The binder covered a surface of a virulence factor from Erysipelotrichales that is built from helices, neighbouring strands and the loop at the start of the chain. It was a 63-residue minibinder and faced this surface mainly with its second and third helices. Nothing was measured in a lab: every structure and outcome here was computed.

Target sequence: MQTLNSRKAINFDLNNNLLKKYYPSKSYKNAWKDIKKFLLCSNFIHRQYSGYVSKTGISMADVGNILDEMSIKYHWFKKAVRQFDVTIVSDEYSFISRIKQESKVTSNKDELV

Starting binder, the initial lead: MSIRYRLNRAISKIAKINKIYYLLRKQFLEEAEEIKDEEELKKLLEAYEKIYKKSLERLKKAQ

Predicted starting complex, target first:
């Protein structure tokens, strides 16, 4: 399996008290809108709440670079982030990929678009 | 010195100076362990070294 070609799923855990302290306006919950906008422009799609998944296969170095660039643009991000949950989405082991893998043998439907 | 040793060292160096990569360290190591193609590992090492240089420059500016 090629992990460099695997999609990556990311969930964030931010500390709201640190966001209140470091976000540049009193509307600190807009931090989540800033994150969403950045990631949607960085080859990710939004799932639920704080969950994002890359549109294509990317490496962990790519994930790291994207998140580090976000932390440069939004100085409050490093201060507020407590952890990332990053999961490798394998085409062979994803629920959608297994369903589309069977369909792909009989029809040429894209399992991941 | 093996490419895998260099990758592990590079990840550790980055994580010591950059919280983003500290929090991702496990996933970096897991990805590298699953890569078997040496040419892909060399490209990954180049990416890690670039990341380290960028992170180091930013740390120097924050002093």
């Amino acid at each position: 399996m090629q992990t460099l070609n695997s999609r990556k799923a990311i969930n964030f855990d931010l500390n709201n008290n640190l966001l209140k302290k470091y976000y540049p306006s009193k509307s600190y919950k807009n931090a989540w809108k800033d994150i969403k906008k950045f990631l949607l422009c960085s080859n990710f799609i939004h799932r639920q709440y704080s969950g994002y998944v890359s549109k294509t296969g990317i490496s962990m170095a790519d994930v790291g670079n994207i998140l580090d660039e976000m932390s440069i643009k939004y100085h409050w991000f490093k201060k507020a982030v407590r952890q990332f949950d990053v999961t490798i989405v394998s085409d062979e082991y994803s629920f959608i990929s297994r369903i589309k893998q069977e369909s792909k043998v009989t029809s040429n439907k894209d399992e991941l678009v | 010195m093996s490419i895998r040793y260099r990758l592990n060292r590079a990840i550790s160096k980055i994580a010591k100076i950059n919280k983003i990569y500290y929090l991702l360290r496990k996933q970096f190591l897991e990805e590298a362990e699953e890569i078997k193609d040496e040419e892909e590992l060399k490209k990954l090492l180049e990416a890690y070294e670039k990341i380290y240089k960028k992170s180091l420059e930013r740390l120097k500016k924050a002093q």

## Design 1

The binder received p.Ile20Lys, p.Glu31Asp and p.Leu44Phe. Ile20 had nestled among the target's Leu67, Phe77 and Phe84, Glu31 had formed a salt bridge with its Lys8, and Leu44 had grazed its Leu4. Predicted binding deteriorated sharply, and no reliable placement emerged. Burying a charge among greasy residues was a plausible cause, though no mutation was isolated.

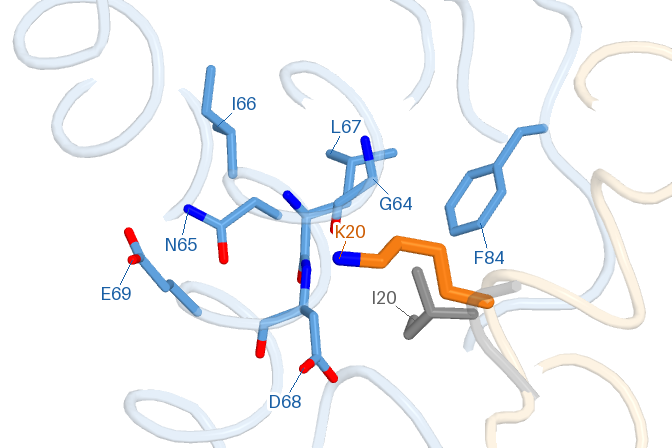
The p.Ile20Lys variant on the earlier pose, with the old side chain gray, the new one orange and target residues, including Leu67 and Phe84, blue. Each close-up shows one of several predicted models, with close polar atoms joined by dashes; the text follows the consensus of the predictions, so the two can differ.

## Design 2

Binder Phe28, changed by p.Phe28His, had rested against target Met60 and Ala61. With this mutation in place, the binder was predicted to bind better, and it became the current lead. Histidine touched only Met60, and binder Lys54 lost its salt bridge to target Glu69. A smaller, more polar ring may have suited the spot, but the contacts did not explain the gain.

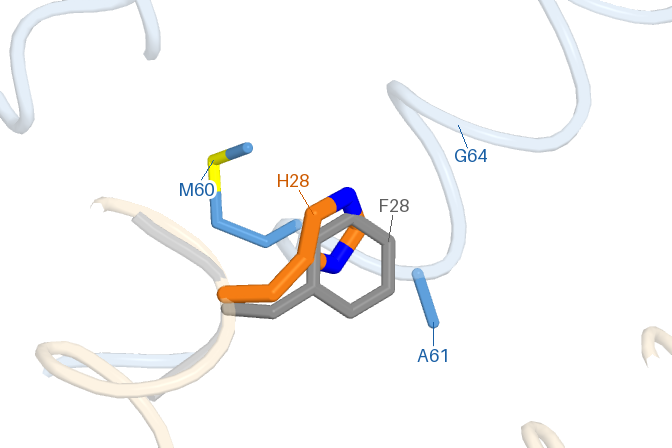
p.Phe28His beside target Met60, Ala61 and Gly64.

## Design 3

Next came p.Ile20Tyr, p.Leu23Tyr and p.Arg58Leu. Binder Ile20 and Leu23 had shared the hydrophobic patch around target Phe84, while Arg58 had paired with target Asp68. This binder was expected to grip far worse than the current lead, and its position became uncertain. The larger rings may have crowded the patch, and leucine could not supply the salt bridge.

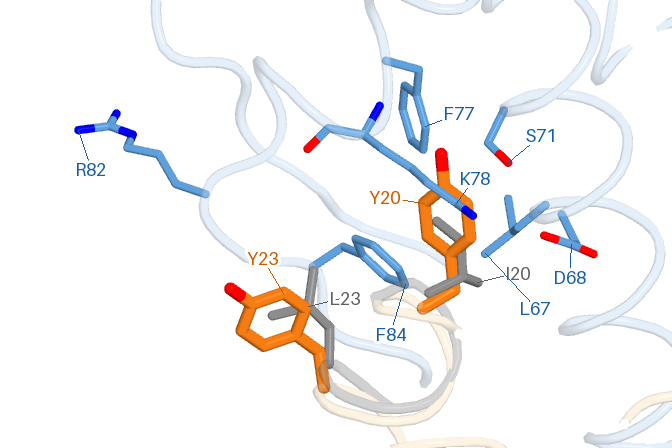
p.Ile20Tyr and p.Leu23Tyr on the earlier pose, near target Leu67, Phe77 and Phe84.

## Design 4

The mutation p.Asn18Ser shortened a binder loop residue that had hydrogen-bonded to target Asp68. The variant's modelled grip was looser than before. Serine only brushed Asp68, probably lacking the reach to keep the bond.

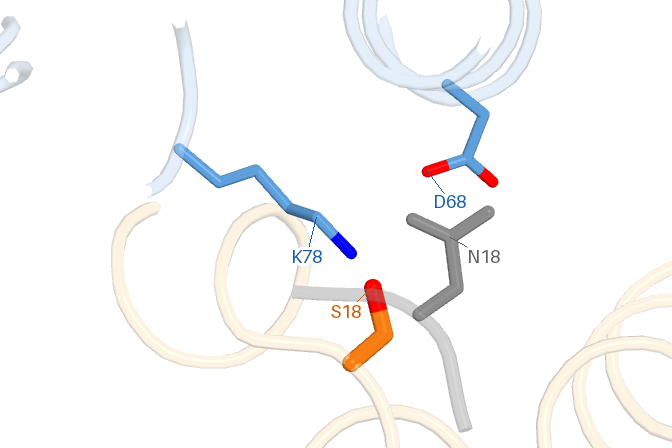
p.Asn18Ser near target Asp68 and Lys78.

## Design 5

Binder Leu24 had lain against target Met60, Phe84 and Val86 before p.Leu24Val. Computed binding fell far below that of the current lead, with no dependable pose. Valine is shorter and less comfortable in a helix, so it probably fitted this hydrophobic surface poorly.

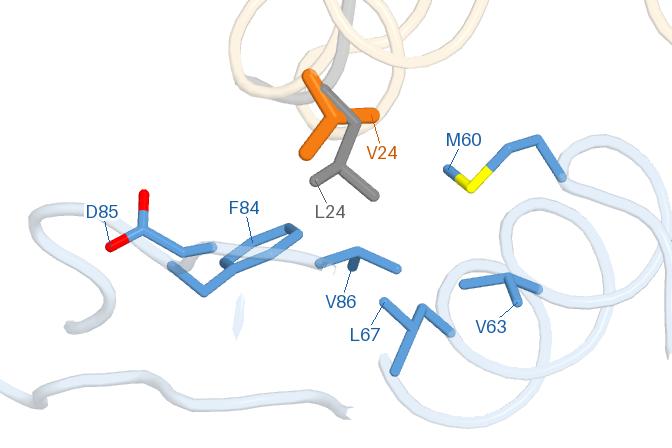
p.Leu24Val on the earlier pose, facing target Met60, Phe84 and Val86.

## Design 6

This design combined p.Tyr21Phe, p.His28Phe and p.Lys54Arg. Binder Tyr21 had hydrogen-bonded to the target backbone at Gly64 and Asn65, His28 had touched target Met60, and Lys54 had no steady partner. The binder was predicted to bind worse.

Arg54 reached target Asn65 and Asp68, and Phe28 touched Met60 and Gly64, but Phe21 lost the backbone bonds. The missing hydroxyl and the reversal of design 2 may have outweighed the new contacts.

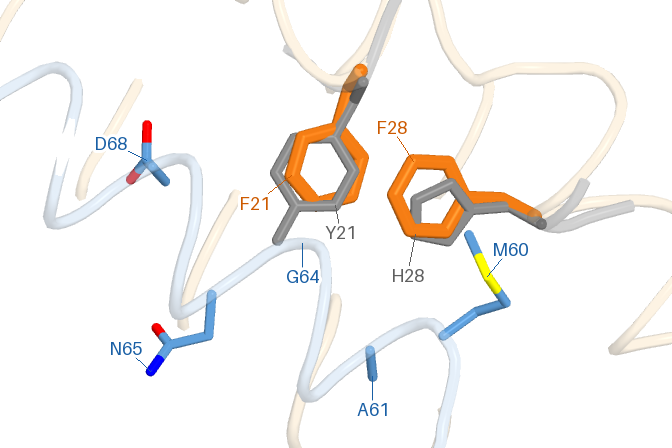
p.Tyr21Phe and p.His28Phe near target Met60, Gly64 and Asn65.

## Design 7

With p.Lys54Tyr, a ring replaced the binder lysine that had no lasting target contact. The expected grip was much worse, and the binder found no convincing placement. Lost contacts could not explain this, but a positive charge may have helped near target Asp68 and Glu69.

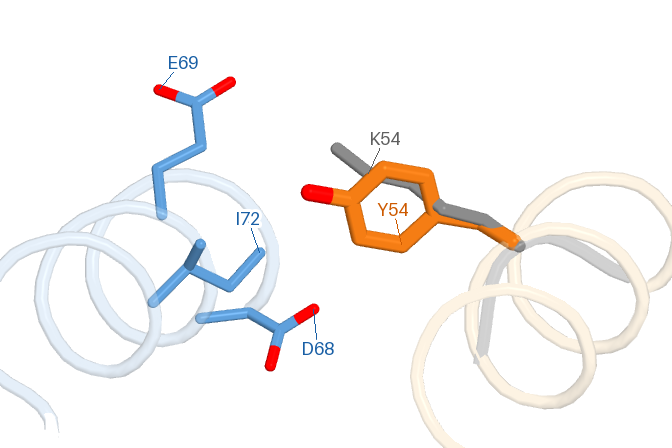
p.Lys54Tyr on the earlier pose, near target Asp68, Glu69 and Ile72.

## Design 8

The mutations were p.Ile20Leu, p.Gln27Glu and p.Glu31Gly. Binder Ile20 had sat against target Leu67 and Phe77, Gln27 against Met60, and Glu31 had bonded to Lys8 and the Met60 backbone. The modelled grip was far looser, with no trustworthy pose. Glycine removed the side chain making those bonds and tends to weaken helices, though the other mutations may have contributed.

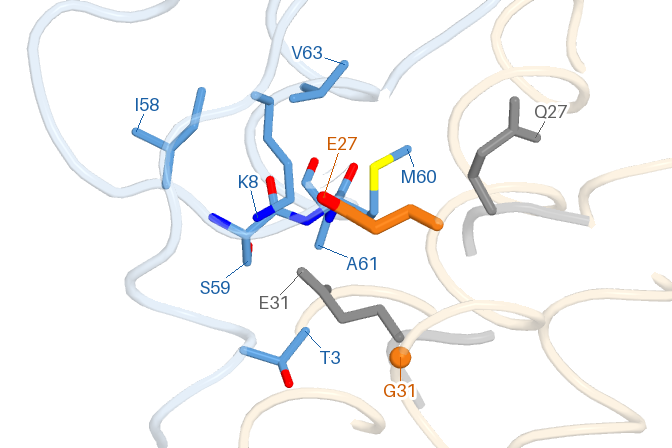
p.Gln27Glu and p.Glu31Gly on the earlier pose, near target Thr3, Lys8 and Met60.

## Design 9

On its own, p.Gln27Leu replaced the binder glutamine resting on target Met60. Predicted binding declined relative to the current lead. Leucine kept Met60 and added target Val86 and Ile88, so the contacts did not explain the loss. A polar side chain may better suit this strand edge.

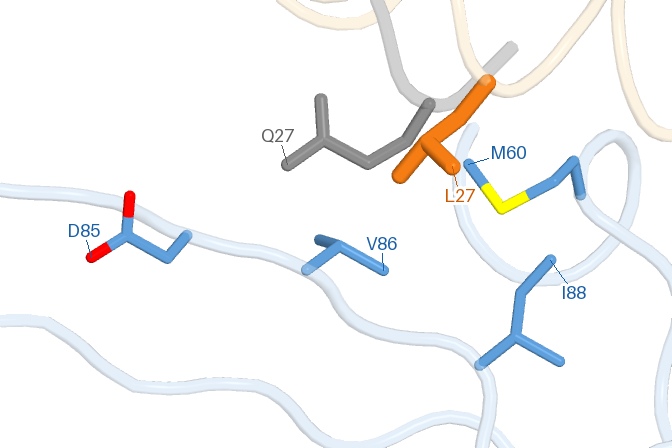
p.Gln27Leu beside target Met60, Asp85, Val86 and Ile88.

## Design 10

Here p.Leu24Phe, p.Glu31Arg and p.Ser55Asp came together. Binder Leu24 had covered target Met60 and Phe84, Glu31 had paired with target Lys8, and Ser55 had no regular partner. The binder was computed to bind far worse and could not be placed reliably. Arginine facing Lys8 would turn attraction into repulsion, although the bulkier Phe24, or Asp55 near acidic target residues, could also have hurt.

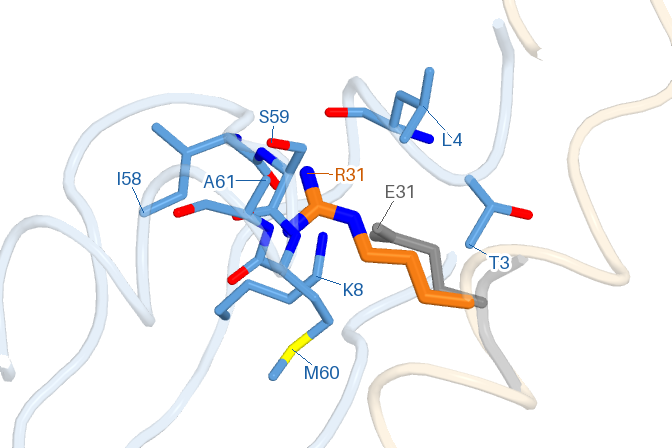
p.Glu31Arg on the earlier pose, near target Leu4, Lys8 and Met60.

## Design 11

The binder took p.Ile20Thr, p.Leu23Tyr and p.Ile51His. Ile20 had touched the target's Leu67 and Phe77, Leu23 its Val81 and Phe84, and Ile51 its Ala61 and Asn65. It was expected to grip much worse, and its pose was unresolved. Each mutation put a polar group on an aliphatic contact, which plausibly spoiled the packing.

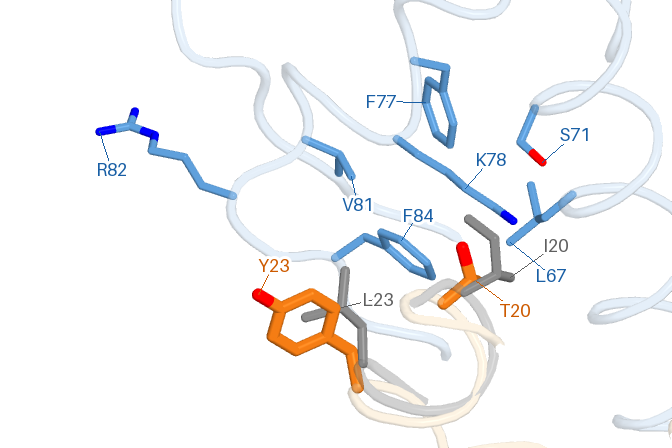
p.Ile20Thr and p.Leu23Tyr on the earlier pose, near target Phe77, Val81 and Phe84.

## Design 12

Binder Tyr48, trimmed by p.Tyr48Ala, had leaned on target Ala61. The variant's predicted grip was far looser, with no credible placement. That was a large effect for a modest contact, so the ring may also have braced the binder's own helices.

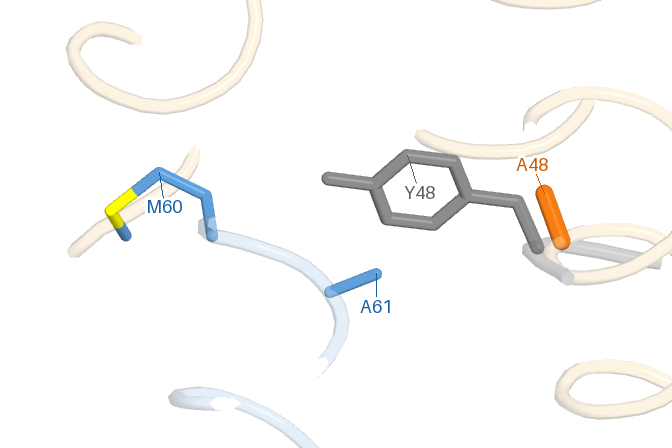
p.Tyr48Ala on the earlier pose, beside target Met60 and Ala61.

## Design 13

Before p.Arg58Ile, binder Arg58 had formed a salt bridge with target Asp68 and touched Ile72, while lying near the like-charged Lys78. Modelled binding deteriorated steeply. Isoleucine kept only Ile72, and binder Ile20 and Leu23 both lost target Phe84. The salt bridge had probably been worth more than any repulsion from Lys78.

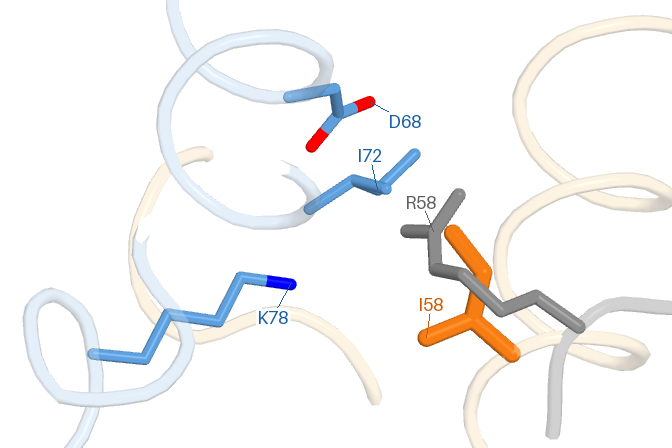
p.Arg58Ile near target Asp68, Ile72 and Lys78.

## Design 14

This design carried p.Glu40Gln, p.Lys54Arg and p.Ser55Asn. Binder Glu40 had touched target Met1 and Leu4, while Lys54 and Ser55 had no steady partners. The binder was predicted to bind better, and it became the current lead with all three mutations.

Gln40 merely skimmed Met1. Arg54 hydrogen-bonded to target Asn65 and formed a salt bridge with Asp68, which also accepted new hydrogen bonds from binder Asn55 and Tyr21. This polar network plausibly drove the gain, but no mutation earned sole credit, and Arg54 had also appeared in the weaker design 6.

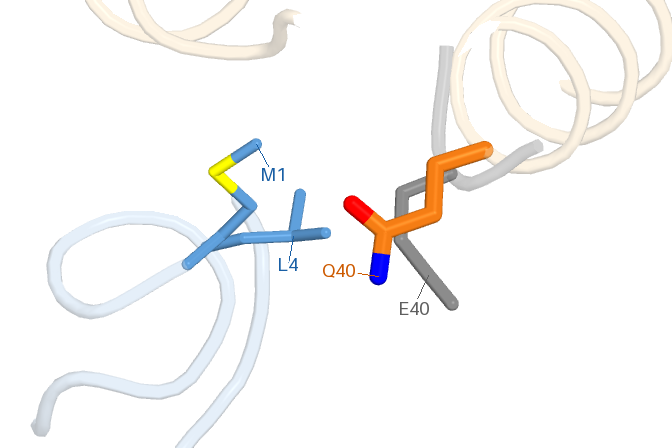
p.Glu40Gln beside target Met1 and Leu4.

## Design 15

The mutations were p.Asp37Glu, p.Tyr48Trp and p.Ile51Val. Binder Asp37 had hardly reached target Met1, while Tyr48 and Ile51 had both rested on target Ala61. The expected grip was far worse than the current lead's, and no clear pose emerged. Enlarging one side chain and shrinking its neighbour may have upset the fit over Ala61.

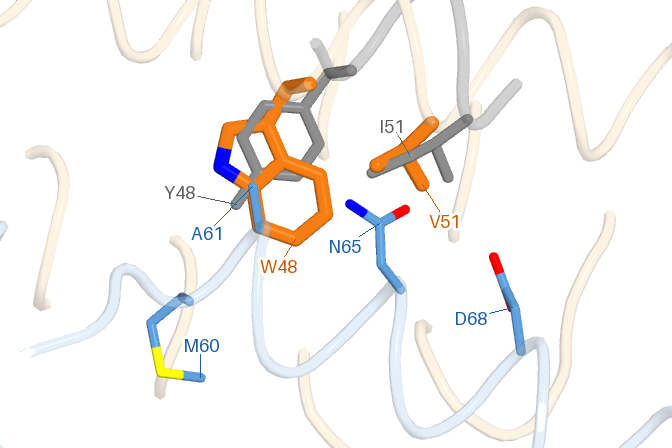
p.Ile51Val and p.Tyr48Trp near target Met60, Ala61 and Asn65.

## Design 16

Together, p.Ile20Tyr, p.Leu23Ala and p.Arg54Leu altered the binder. Ile20 had contacted the target's Leu67, Phe77 and Val81, Leu23 had brushed its Val81 and Phe84, and Arg54 had bonded to its Asn65 and Asp68. The computed grip was much looser.

The binder adopted a different pose, with Tyr20 against target Asn43 and Ile58, Ala23 out of steady contact and Leu54 only grazing Asp68 and Ile72. Disturbing both the hydrophobic patch and the polar network probably dislodged it.

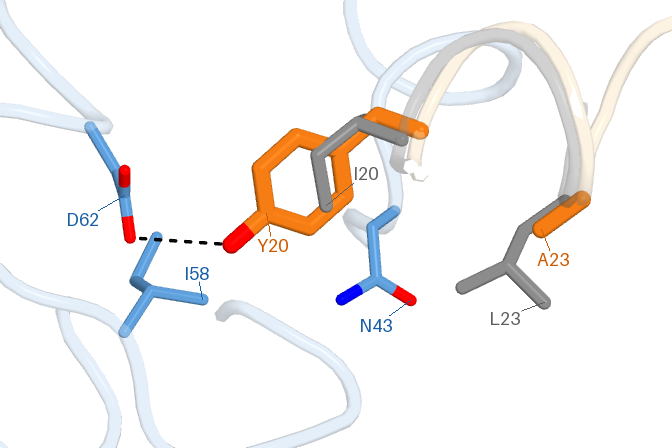
p.Ile20Tyr and p.Leu23Ala with the old binder laid onto the new pose, near target Asn43, Ile58 and Asp62.

## Design 17

Binder Leu44 had only lightly touched target Leu4 and Ala61 before p.Leu44Lys. Predicted binding fell well below that of the current lead. Lysine skimmed target Leu4 and Ser59, while binder Lys19 and Ile20 stopped packing against target Val81, and Gln27 lost a hydrogen bond to Asp85. These distant changes suggested that the leucine had helped support the binder's shape.

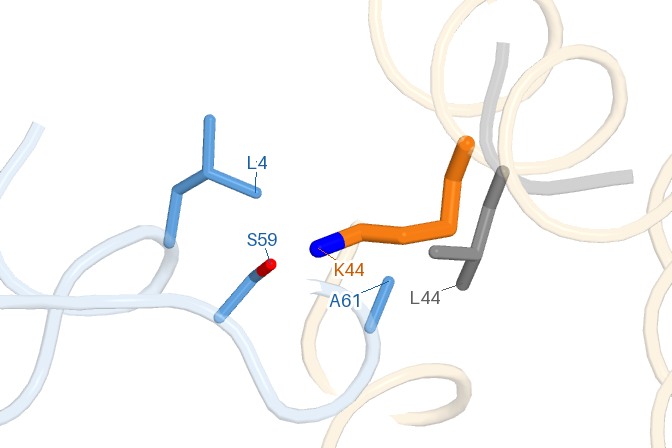
p.Leu44Lys near target Leu4, Ser59 and Ala61.

## What the target wants

Design 14 was the best overall, carrying p.Phe28His, p.Glu40Gln, p.Lys54Arg and p.Ser55Asn. It was predicted to bind far better than the starting binder, with a confidently modelled interface.

Final binder: MSIRYRLNRAISKIAKINKIYYLLRKQHLEEAEEIKDEEQLKKLLEAYEKIYKRNLERLKKAQ

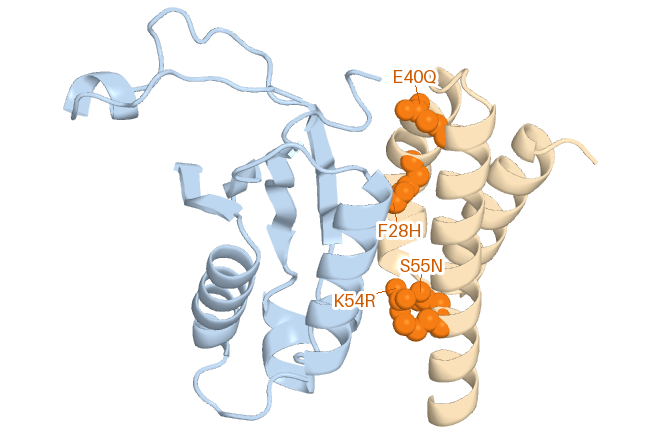
The final complex, with the target pale blue, the binder pale orange and side chains that differ from the start as orange spheres.

The predictions favored aliphatic side chains on the target's hydrophobic patches: binder Leu24 against Met60, Phe84 and Val86, and Ile20 against Leu67 and Phe77. Near Met60, they preferred binder His28 to phenylalanine and Gln27 to leucine, and retained Glu31 opposite target Lys8. The evidence for Ile20 and Glu31 came only from combined mutations.

Around target Asp68, they favored hydrogen-bond donors and positive charge, supplied by binder Asn18, Tyr21, Arg54 and Asn55. Binder Arg58 was worth keeping too, although its steady contact in the final model was target Ile72. On the binder, the predictions argued against shortening Asn18, Leu24 or Tyr48, putting a charge at position 44, or trading the basic residues at 54 and 58 for hydrophobic ones.